User: The target is the FCP1 homology domain of TIM50, a subunit of the mitochondrial inner membrane import translocase, from Yarrowia lipolytica.

Its sequence is: PYQRPLTLVIALDDLLVHQEWSREHGWRVAKRPGVDYFLGYLGQYYEIVLFSSQYMANCEKLIMKLDPYHAWFSHVLTREHTTYEDGKLVKDLSLMNRDMGKIIIIDPDTGCTMKQPENSIPIEPWKGTPGDKELVKLIPFLEWL

The starting binder is this antibody Fv: VH: QVQLQESGPGLVKPSETLSLTCTVSGFSSKIALWHWVRQAPGKGLEWLGVIRRSGRTTYNTPFTSRLTISVDTSKNQFSLKLSSVTAADTAVYYCARNMGLFFAHWGQGTLVTVSS VL: EIVLTQSPDFQSVTPKEKVTITCRASQSVSENLHWYQQKPDQSPKLLIKHIDELDSGIPSRFSGSGSGTDFTLTINSLEAEDAATYYCQQGYPMKITFGQGTKLEIK

Co-folded model of the target and the binder:
């Protein structure tokens, strides 16, 4: 049928990538294992929205490396789209012009999701550990939804 | 944190409809999956089906003609109806919740006996 | 449908011994194999998720291993409170199935 898919809102930092600075190498970015498969597979069933707490100017090159053909992310939201509450940047899903019953957010920073914690899938922040399988483990659950 | 509690009649006559309700208290996630699982006395666990908060269901194959699972989001409840019951449907019925295809939260279970 | 077959069905064990319970799937379940403990007149309790991840509050004497179709639950030093029935479970692709159970009793 032509019904609209669920909207999957996902973080950038410590979900898809991990960024660290070192004096030897400067900034380094690691891509979480399984990111390409996760995005490519679920994009067939979900409207995927990237929502980063960084300003667009600070993350646009990384986003273009992740999705160079604009095939996966239907929309990209950044800090300019957050609200400020209790000293924290909040990703308020009520402002997305979507049916709230059809929005899922995955963000390891629980402070960002405090307005709608009921829409959040919990996940631990990824700190660059090789062989991580947490994104791939989520796929069957997201298929069941 | 989250708590699940089954309620309903403990005795049902053959050929009638078994009806149970699971009340969810504590934190109630919109993306959780809510399941019914049963266990006949002395037997193993048998999955019956699942409902999403949207109302969409998936039933285990043997039960597709007799089973209805429904949700009332305003009351944080989901319900089970199993029609045309026989003695084989005597079991402890559990409601359970998952967030990753494993069941971290179970109700305490309620025994339903099918007997004339 | 994926069938999970546990072995043994029943085992009488001595405290402090190492206990191994196996679960074999009729086809690959990838990382989607989980273990539960059920004591008499209680609901099942999650022990291990995704093959080898202990759930919060589960004692470290429990461990899980395996891959593909063959999985193992190990209790390193059995305690009296571990007398229970143990089930493996999977949920891919879109159907939940449980193993038939393994009952452990204390000698």
């Amino acid at each position: 049928p032509y019904q609209r898919p669920l909207t999957l809102v996902i973080a950038l930092d410590d979900l898809l990538v991990h960024q660290e600075w070192s004096r030897e190498h400067g900034w380094r970015v690691a891509k979480r294992p399984g990111v390409d498969y996760f995005l490519g597979y679920l994009g067939q069933y979900y409207e995927i929205v990237l929502f980063s707490s960084q300003y667009m100017a600070n993350c646009e090159k990384l986003i273009m490396k992740l999705d160079p053909y604009h095939a996966w992310f239907s929309h990209v939201l950044t800090r300019e789209h957050t609200t400020y509450e209790d000293g924290k940047l909040v990703k308020d899903l009520s402002l997305m012009n979507r049916d709230m019953g059809k929005i899922i957010i995955i963000d390891p920073d629980t402070g960002c999701t405090m307005k709608q914690p009921e829409n959040s899938i919990p996940i631990e922040p990824w700190k660059g550990t090789p062989g991580d399988k947490e994104l791939v483990k989520l796929i069957p659950f997201l298929e069941w939804l | 944190q989250v708590q699940l509690q089954e309620s309903g009649p403990g005795l049902v006559k053959p050929s009638e409809t078994l009806s149970l309700t699971c009340t969810v208290s504590g934190f109630s996630s919109k993306i959780a999956l809510w399941h019914w699982v049963r266990q006949a006395p002395g037997k193993g666990l048998e999955w019956l089906g699942v409902i999403r908060r949207s109302g969409r269901t998936t039933y285990n194959t043997p039960f597709t003609s007799r089973l209805t699972i429904s949700v009332d989001t305003s009351k944080n409840q989901f319900s089970l109806k199993l029609s045309s019951v026989t003695a084989a449907d005597t079991a402890v019925y559990y409601c359970a919740r998952n967030m990753g295809l494993f069941f971290a939260h179970w109700g305490q279970g309620t025994l339903v006996t099918v007997s004339s | 449908e994926i069938v999970l077959t546990q072995s043994p069905d029943f085992q009488s064990v001595t405290p402090k011994e190492k206990v191994t319970i196996t679960c074999r799937a009729s086809q690959s379940v990838s990382e989607n194999l989980h273990w539960y403990q059920q004591k008499p007149d209680q609901s099942p309790k999650l022990l291990i998720k995704h093959i080898d991840e202990l759930d919060s509050g589960i004692p470290s004497r429990f461990s899980g291993s395996g891959s593909g179709t063959d999985f193992t639950l190990t209790i390193n030093s059995l305690e009296a409170e571990d007398a229970a029935t143990y089930y493996c479970q999977q949920g891919y692709p879109m159907k939940i199935t449980f193993g038939q159970g393994t009952k452990l009793e204390i000698k």

What is the site like?

Advisor: It has a hydrophobic center, where helical P140, F141 and W144 join L145, I104 and I121. Around it lie the polar stretch from E118 to S120 and the charged K133, E134, K137 and E143. Binder residues are labelled heavy or light, and all others belong to the target. Numbering runs sequentially along each chain, without an antibody scheme. All structures and outcomes here are computed predictions, and real binding may differ.

User: Would heavy G100V be a step backward for this binder?

Advisor: Yes, predicted binding worsens. The glycine, in CDR-H3, only grazes F141, and with valine the antibody cannot be placed reliably on the target. The loop may need glycine's small size or backbone freedom. The starting design remains the incumbent, meaning the best so far and the base for the next design.

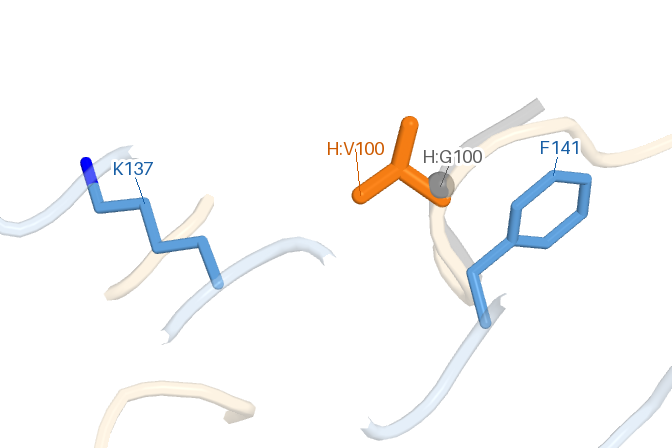
Heavy G100V beside target K137 and F141, with the old side chain gray, the new one orange and target residues blue. In every panel, a dashed line is a polar contact in that particular model; only those that persist from model to model count as bonds in the text.

User: Would light M94R be considered an affinity-maturing change?

Advisor: Yes, it is predicted to mature affinity, and this design becomes the incumbent. The CDR-L3 methionine rests against W144, whereas arginine only brushes W144 and E143. The contacts do not explain the gain, though a positive charge near acidic E143 may help.

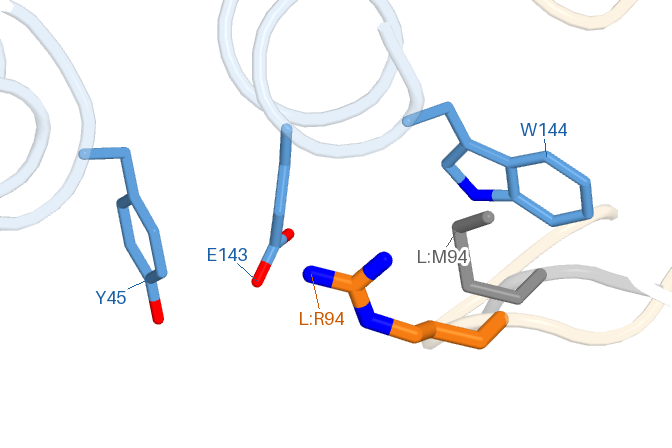
Light M94R with target Y45, E143 and W144.

User: Should the combination of heavy M99L, heavy L101V and light P93R be avoided?

Advisor: Not necessarily; it is neutral in the prediction, so the incumbent stays. In CDR-H3, heavy L99 keeps a faint touch on F141 but leaves P122, and heavy V101 holds P140 and F141 but loses W144. In CDR-L3, light R93 exchanges a backbone hydrogen bond to W144 for a glancing contact with E143. Elsewhere, light R94 settles against E143 and bonds to its backbone, while heavy I31 leaves I104. Gains and losses may cancel.

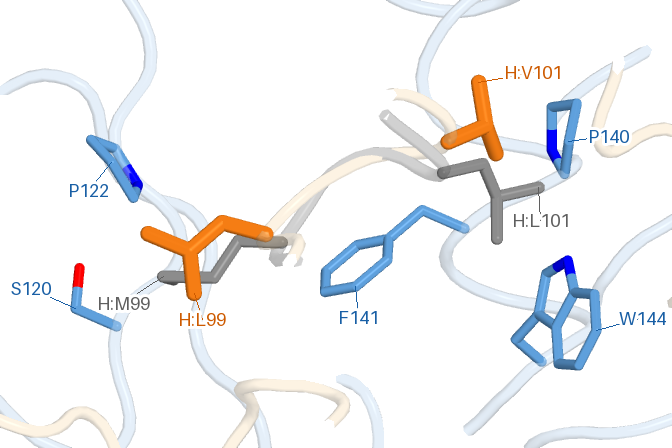
Heavy L101V and heavy M99L with target S120, P122, P140, F141 and W144.

User: Could light N32L weaken the interaction with the target?

Advisor: Yes, it is expected to weaken it, and the incumbent is retained. The CDR-L1 asparagine hardly reaches P140, while leucine packs against it. Heavy I31 also gains N119, heavy M99 gains P122, and light R94 bonds to the E143 backbone. Added contacts cannot account for the loss; perhaps this position prefers a polar side chain.

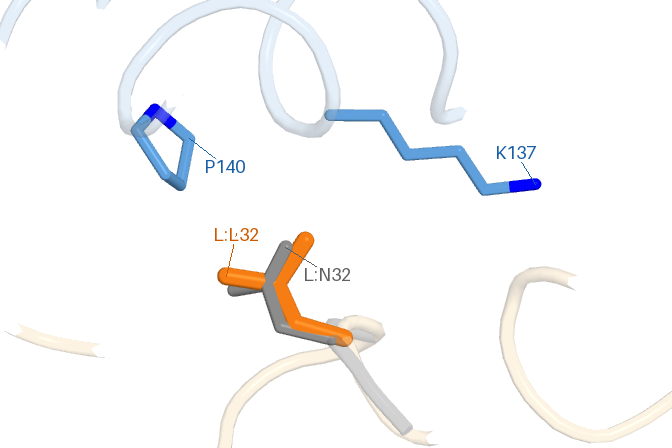
Light N32L with target K137 and P140.

User: Would heavy L101V alone be a step backward?

Advisor: No, in predicted binding it is more like standing still. Leucine spans P140, F141 and W144, while the shorter valine reaches only P140. Leucine's extra reach therefore seems dispensable. The incumbent is unchanged.

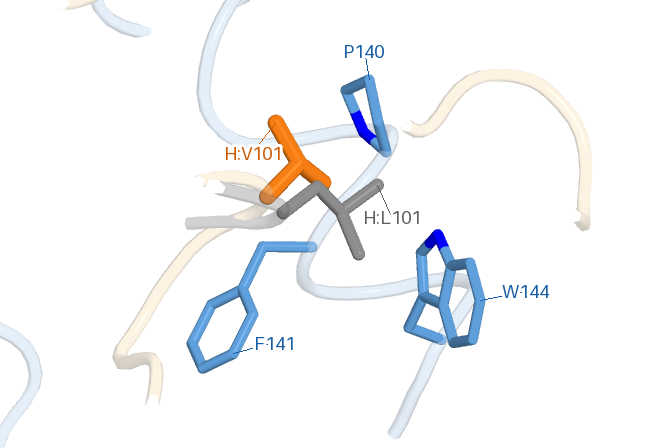
Heavy L101V with target P140, F141 and W144.

User: Would heavy K30N, heavy I31L and light K95L together count as affinity-maturing?

Advisor: No, they slightly erode predicted affinity and are not kept. In CDR-H1, heavy N30 retains the backbone hydrogen bond with E118, loses lysine's packing there and bonds to N119. Heavy L31 adds N119 to the existing contacts with I104 and I121. Light position 95, in CDR-L3, skims W144 either way, and heavy L33 loses L145. No single replacement can be blamed.

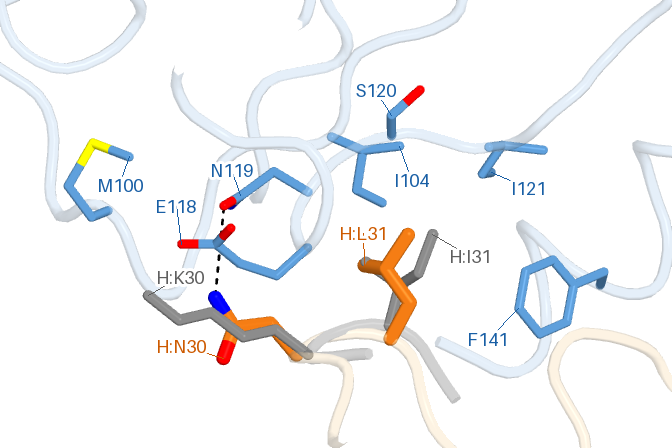
Heavy I31L and heavy K30N with target M100, I104, E118, N119, S120, I121 and F141.

User: Should heavy M99L on its own be avoided?

Advisor: Not necessarily; computed binding is about the same. Leucine sits against P122 and F141, which methionine only grazes. Heavy R56 also gains packing and a hydrogen bond with Q3, and light R94 bonds to the E143 backbone. The fuller contacts bring no clear benefit, so the incumbent stands.

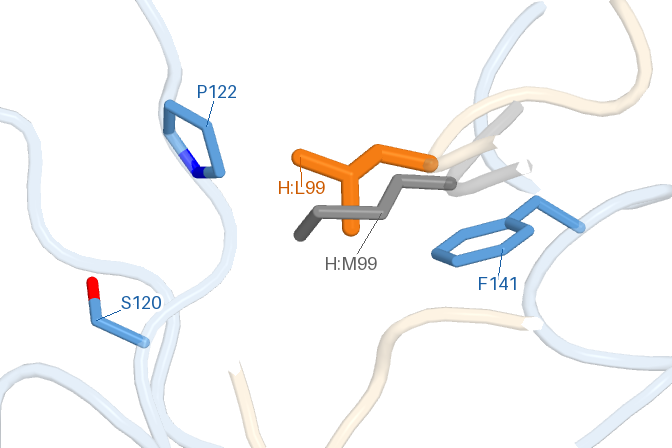
Heavy M99L with target S120, P122 and F141.

User: Could heavy S29N, heavy L101V and light K95P weaken the interaction?

Advisor: Unlikely; they are predicted to strengthen it slightly, making this the incumbent. In CDR-H1, heavy S29 bonds to the E118 backbone, whereas the longer asparagine lies against E118 and bonds to the S120 backbone. Heavy V101 keeps only P140, and light P95 gives up lysine's faint touch on W144. Light Y92 gains packing and a hydrogen bond with E143. Since the valine alone is neutral, the other replacements may supply the gain, but neither is isolated.

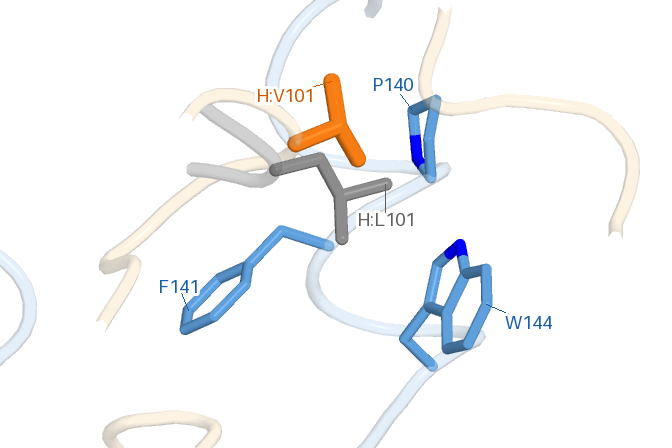
Heavy L101V with target P140, F141 and W144.

User: Would heavy M99L, light P93R and light I96M set this binder back?

Advisor: No, they are a predicted step forward, and all enter the incumbent. Heavy L99 packs against F141, firming up methionine's marginal contact. Light R93 brushes W144 where proline has no steady contact, and light M96, in CDR-L3, lies against W144 as isoleucine does. Elsewhere, heavy F27 gains E118, heavy V101 gains F141 and light E31 gains K137, while light Y92 loses E143. Better seating around F141 is a plausible reason, with the credit belonging to the set.

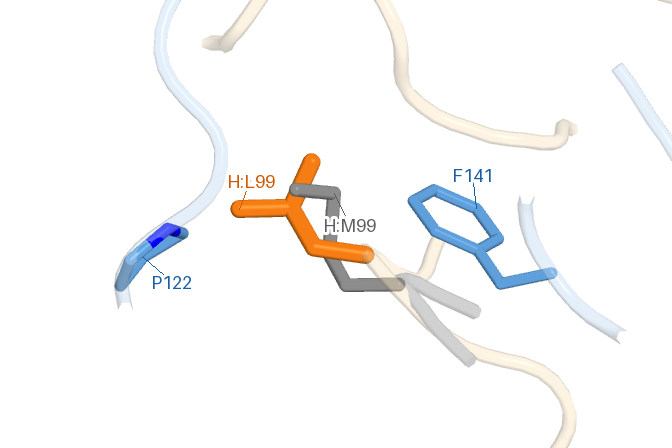
Heavy M99L with target P122 and F141.

User: Would light M96V be considered affinity-maturing?

Advisor: No, it erodes modelled affinity, so methionine stays. Both side chains contact W144, and heavy R53 even gains packing on target G101 and hydrogen bonds to the backbone of target G101 and I103. The contacts leave the loss unexplained, although long, flexible methionine may fit the tryptophan ring better than short, branched valine.

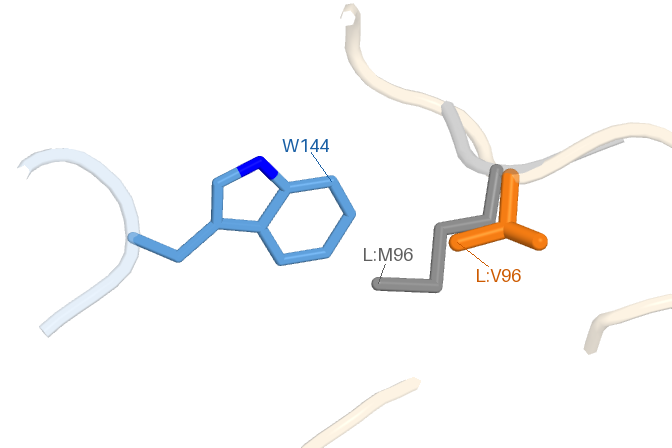
Light M96V with target W144.

User: Should heavy G100L with light E31Y and light R94L be avoided?

Advisor: Yes, predicted binding drops, and the incumbent holds. Heavy L100 meets L138 in place of glycine's slight touch on F141. In CDR-L1, light Y31 keeps K133 and K137 and adds V136, but forfeits the salt bridge to K133. Light L94 keeps W144 but loses arginine's bond to the E143 backbone. Heavy W47 and heavy V50 also leave W144, and heavy F27 leaves E118. Lost polar pairing or a shift in seating could be responsible.

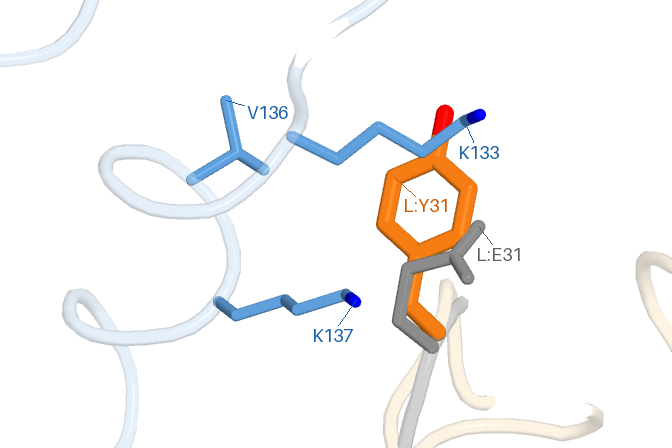
Light E31Y with target K133, V136 and K137.

User: Could heavy F27I, heavy R52L and light G91L weaken the interaction?

Advisor: Yes, they are predicted to weaken it greatly, and none is kept. In the incumbent, heavy F27 of CDR-H1 rests on E118, heavy R52 of CDR-H2 bonds to the W144 backbone and contacts L145, and light G91 of CDR-L3 bonds to W144 through its own backbone. The new design has no trustworthy pose, so crowding or lost hydrogen bonds around W144 can only be inferred.

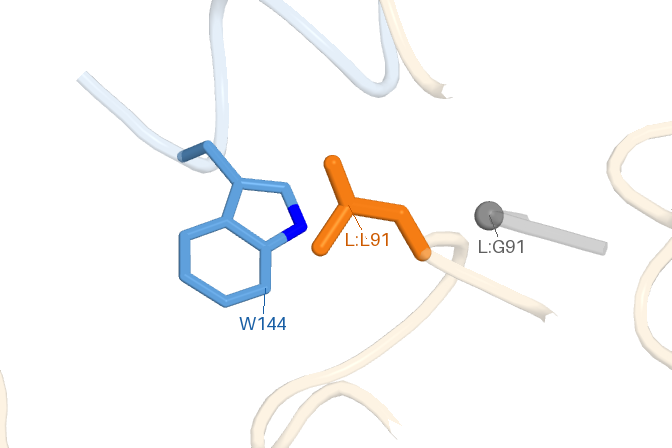
Light G91L with target W144.

User: Would heavy L33W, heavy L99V and light E53Q be a step backward?

Advisor: Yes, a large one in predicted binding, so the incumbent stays. Heavy L33, in CDR-H1, nestles among F141, W144 and L145, and heavy L99 contacts F141. Light E53, in CDR-L2, forms a salt bridge with K137, though it sits near the like-charged E134. After the replacements, the antibody's placement is uncertain. Tryptophan may be too bulky, valine too short, or glutamine's lack of charge costly; this design cannot separate them.

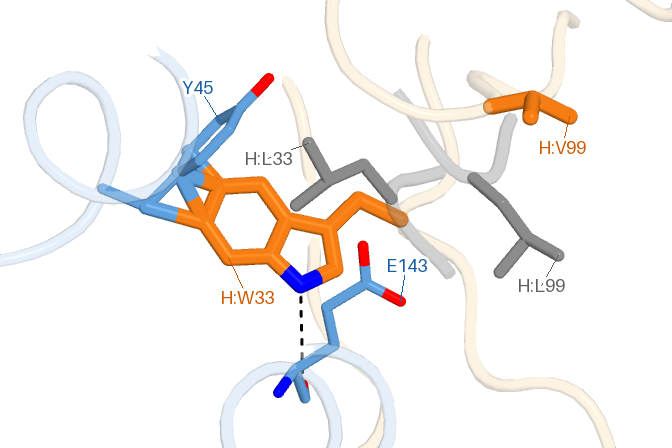
Heavy L33W and heavy L99V with target Y45 and E143, the old binder laid onto the new pose.

User: Would heavy I31A be an affinity-maturing change?

Advisor: Yes, computed affinity improves, and this design becomes the incumbent. Isoleucine contacts I104 and I121, while alanine contacts I121 and L145. Removing a side chain that branches right beside the backbone may let CDR-H1 settle more comfortably on this hydrophobic patch.

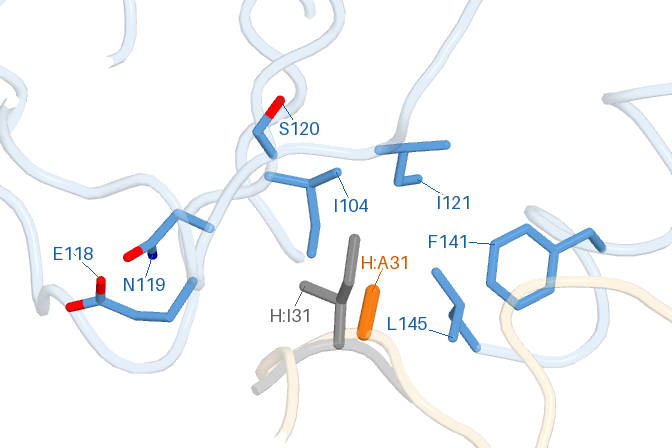
Heavy I31A with target I104, E118, N119, S120, I121, F141 and L145.

User: Should heavy A31L be avoided?

Advisor: Not necessarily; it is predicted to be neutral, and alanine stays. Leucine keeps I121 and trades L145 for I104, N119 and S120. Heavy N29 gains a bond to the P117 backbone, while heavy L99 loses F141. Because leucine is as large as isoleucine yet matches alanine, isoleucine's drawback is more likely its shape than its size.

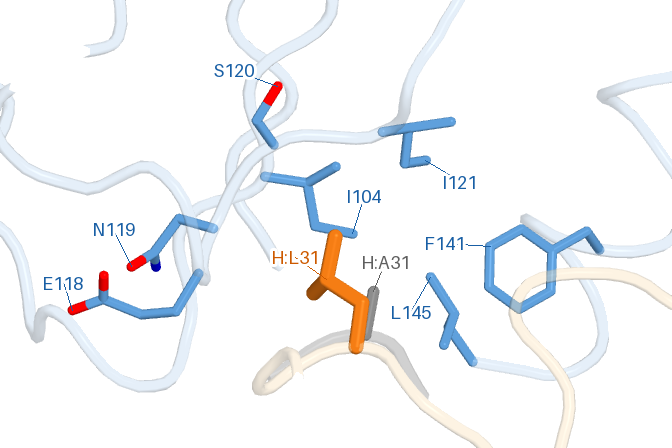
Heavy A31L with target I104, E118, N119, S120, I121, F141 and L145.

User: Could heavy K30N alone weaken the interaction?

Advisor: Unlikely; it is expected to strengthen it slightly, and it joins the incumbent. Asparagine preserves the backbone-to-backbone hydrogen bond with E118 and gives up lysine's packing there. The backbone bond thus seems to be what matters, though the contacts do not explain the small gain. The same replacement appears in the slightly poorer design with heavy I31L and light K95L, so a group's result need not apply to each member.

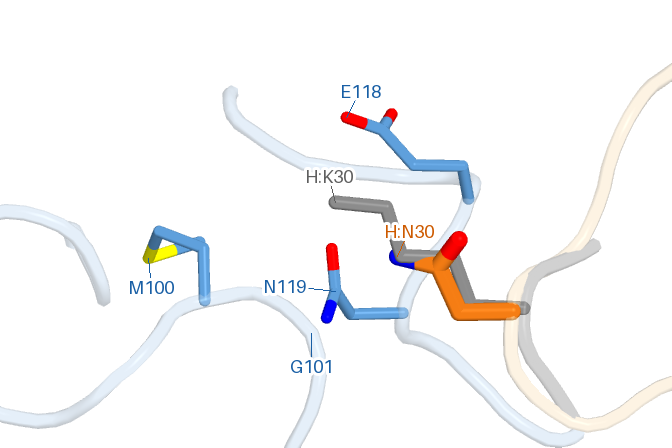
Heavy K30N with target M100, G101, E118 and N119.

User: Would heavy A31I, heavy R52W and light G91I be a step backward?

Advisor: Yes, predicted binding worsens sharply, and the incumbent remains. Heavy A31 sits against I104, I121 and L145, while heavy R52 and light G91 hydrogen-bond with W144. No dependable pose emerges once they are replaced. Both designs that alter heavy R52 and light G91 fare very poorly, suggesting that at least one is important, but neither is changed alone, and the restored isoleucine may contribute.

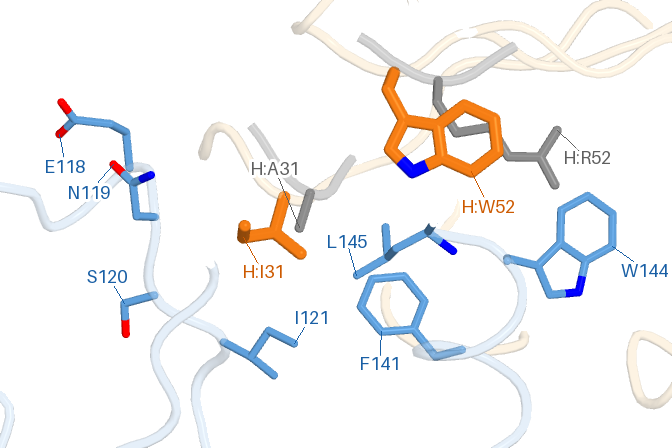
Heavy A31I and heavy R52W with target E118, N119, S120, I121, F141, W144 and L145.

User: Would light N32Q be considered affinity-maturing?

Advisor: No, predicted affinity stays flat, and asparagine is retained. Glutamine keeps the contact with P140 and adds a hydrogen bond to the K137 backbone. Heavy N29 gains a bond to the E118 backbone, but heavy F27 loses P117 and E118, and heavy L99 loses P122. Tolerance of glutamine, unlike leucine, fits a preference for a polar amide here.

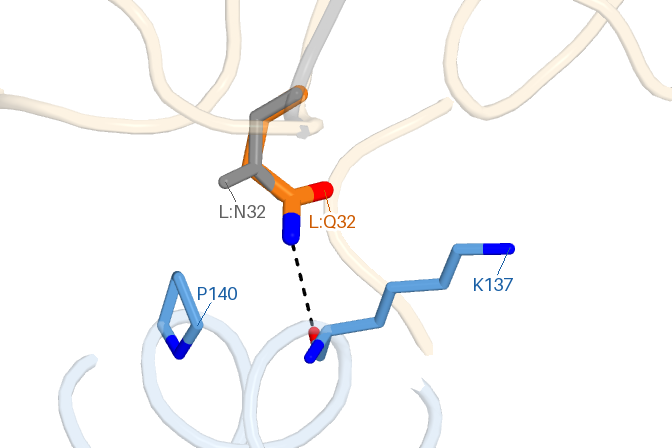
Light N32Q with target K137 and P140.

User: Which design is best overall?

Advisor: The incumbent carrying heavy S29N, K30N, I31A, M99L and L101V, with light P93R, M94R, K95P and I96M. It is predicted to bind far better than the start, and its interface is modelled with confidence.

Its sequence is: VH: QVQLQESGPGLVKPSETLSLTCTVSGFSNNAALWHWVRQAPGKGLEWLGVIRRSGRTTYNTPFTSRLTISVDTSKNQFSLKLSSVTAADTAVYYCARNLGVFFAHWGQGTLVTVSS VL: EIVLTQSPDFQSVTPKEKVTITCRASQSVSENLHWYQQKPDQSPKLLIKHIDELDSGIPSRFSGSGSGTDFTLTINSLEAEDAATYYCQQGYRRPMTFGQGTKLEIK

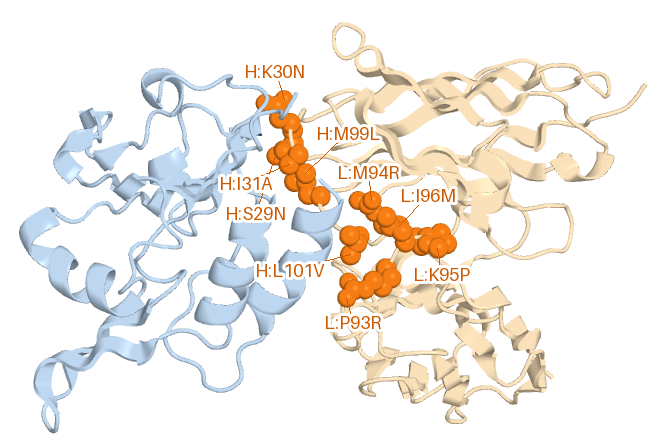
The whole final complex, with the target pale blue, the binder pale orange and side chains that differ from the start as orange spheres.

User: What does this target want from a binder?

Advisor: The predictions favor a hydrophobic cradle for W144, built from heavy L33, W47, V50 and V101 and light M96, with light R94 alongside. Heavy L99 covers P122 and F141, while light Y92 and an amide at light 32 meet P140. Hydrogen bonds secure this center, from the light G91 backbone to W144 and from heavy R52 and heavy R56 to the backbone of W144 and L145.

At the edges, they favor complementary charge: light E31 and light E53 facing K133 and K137, and arginines at light 93 and 94 near E143. In CDR-H1, they favor heavy F27 over P117 and E118, asparagines at heavy 29 and 30 along the target backbone, and alanine or leucine at heavy 31.

They disfavor valine at heavy 100 or light 96, leucine at light 32 and isoleucine at heavy 31. On evidence from combined replacements only, they also discourage enlarging heavy L33 or light G91, replacing heavy R52, or removing the light chain's salt bridges. Extra contacts alone do not reliably improve predicted binding; the shape and polarity of each side chain appear to count for more.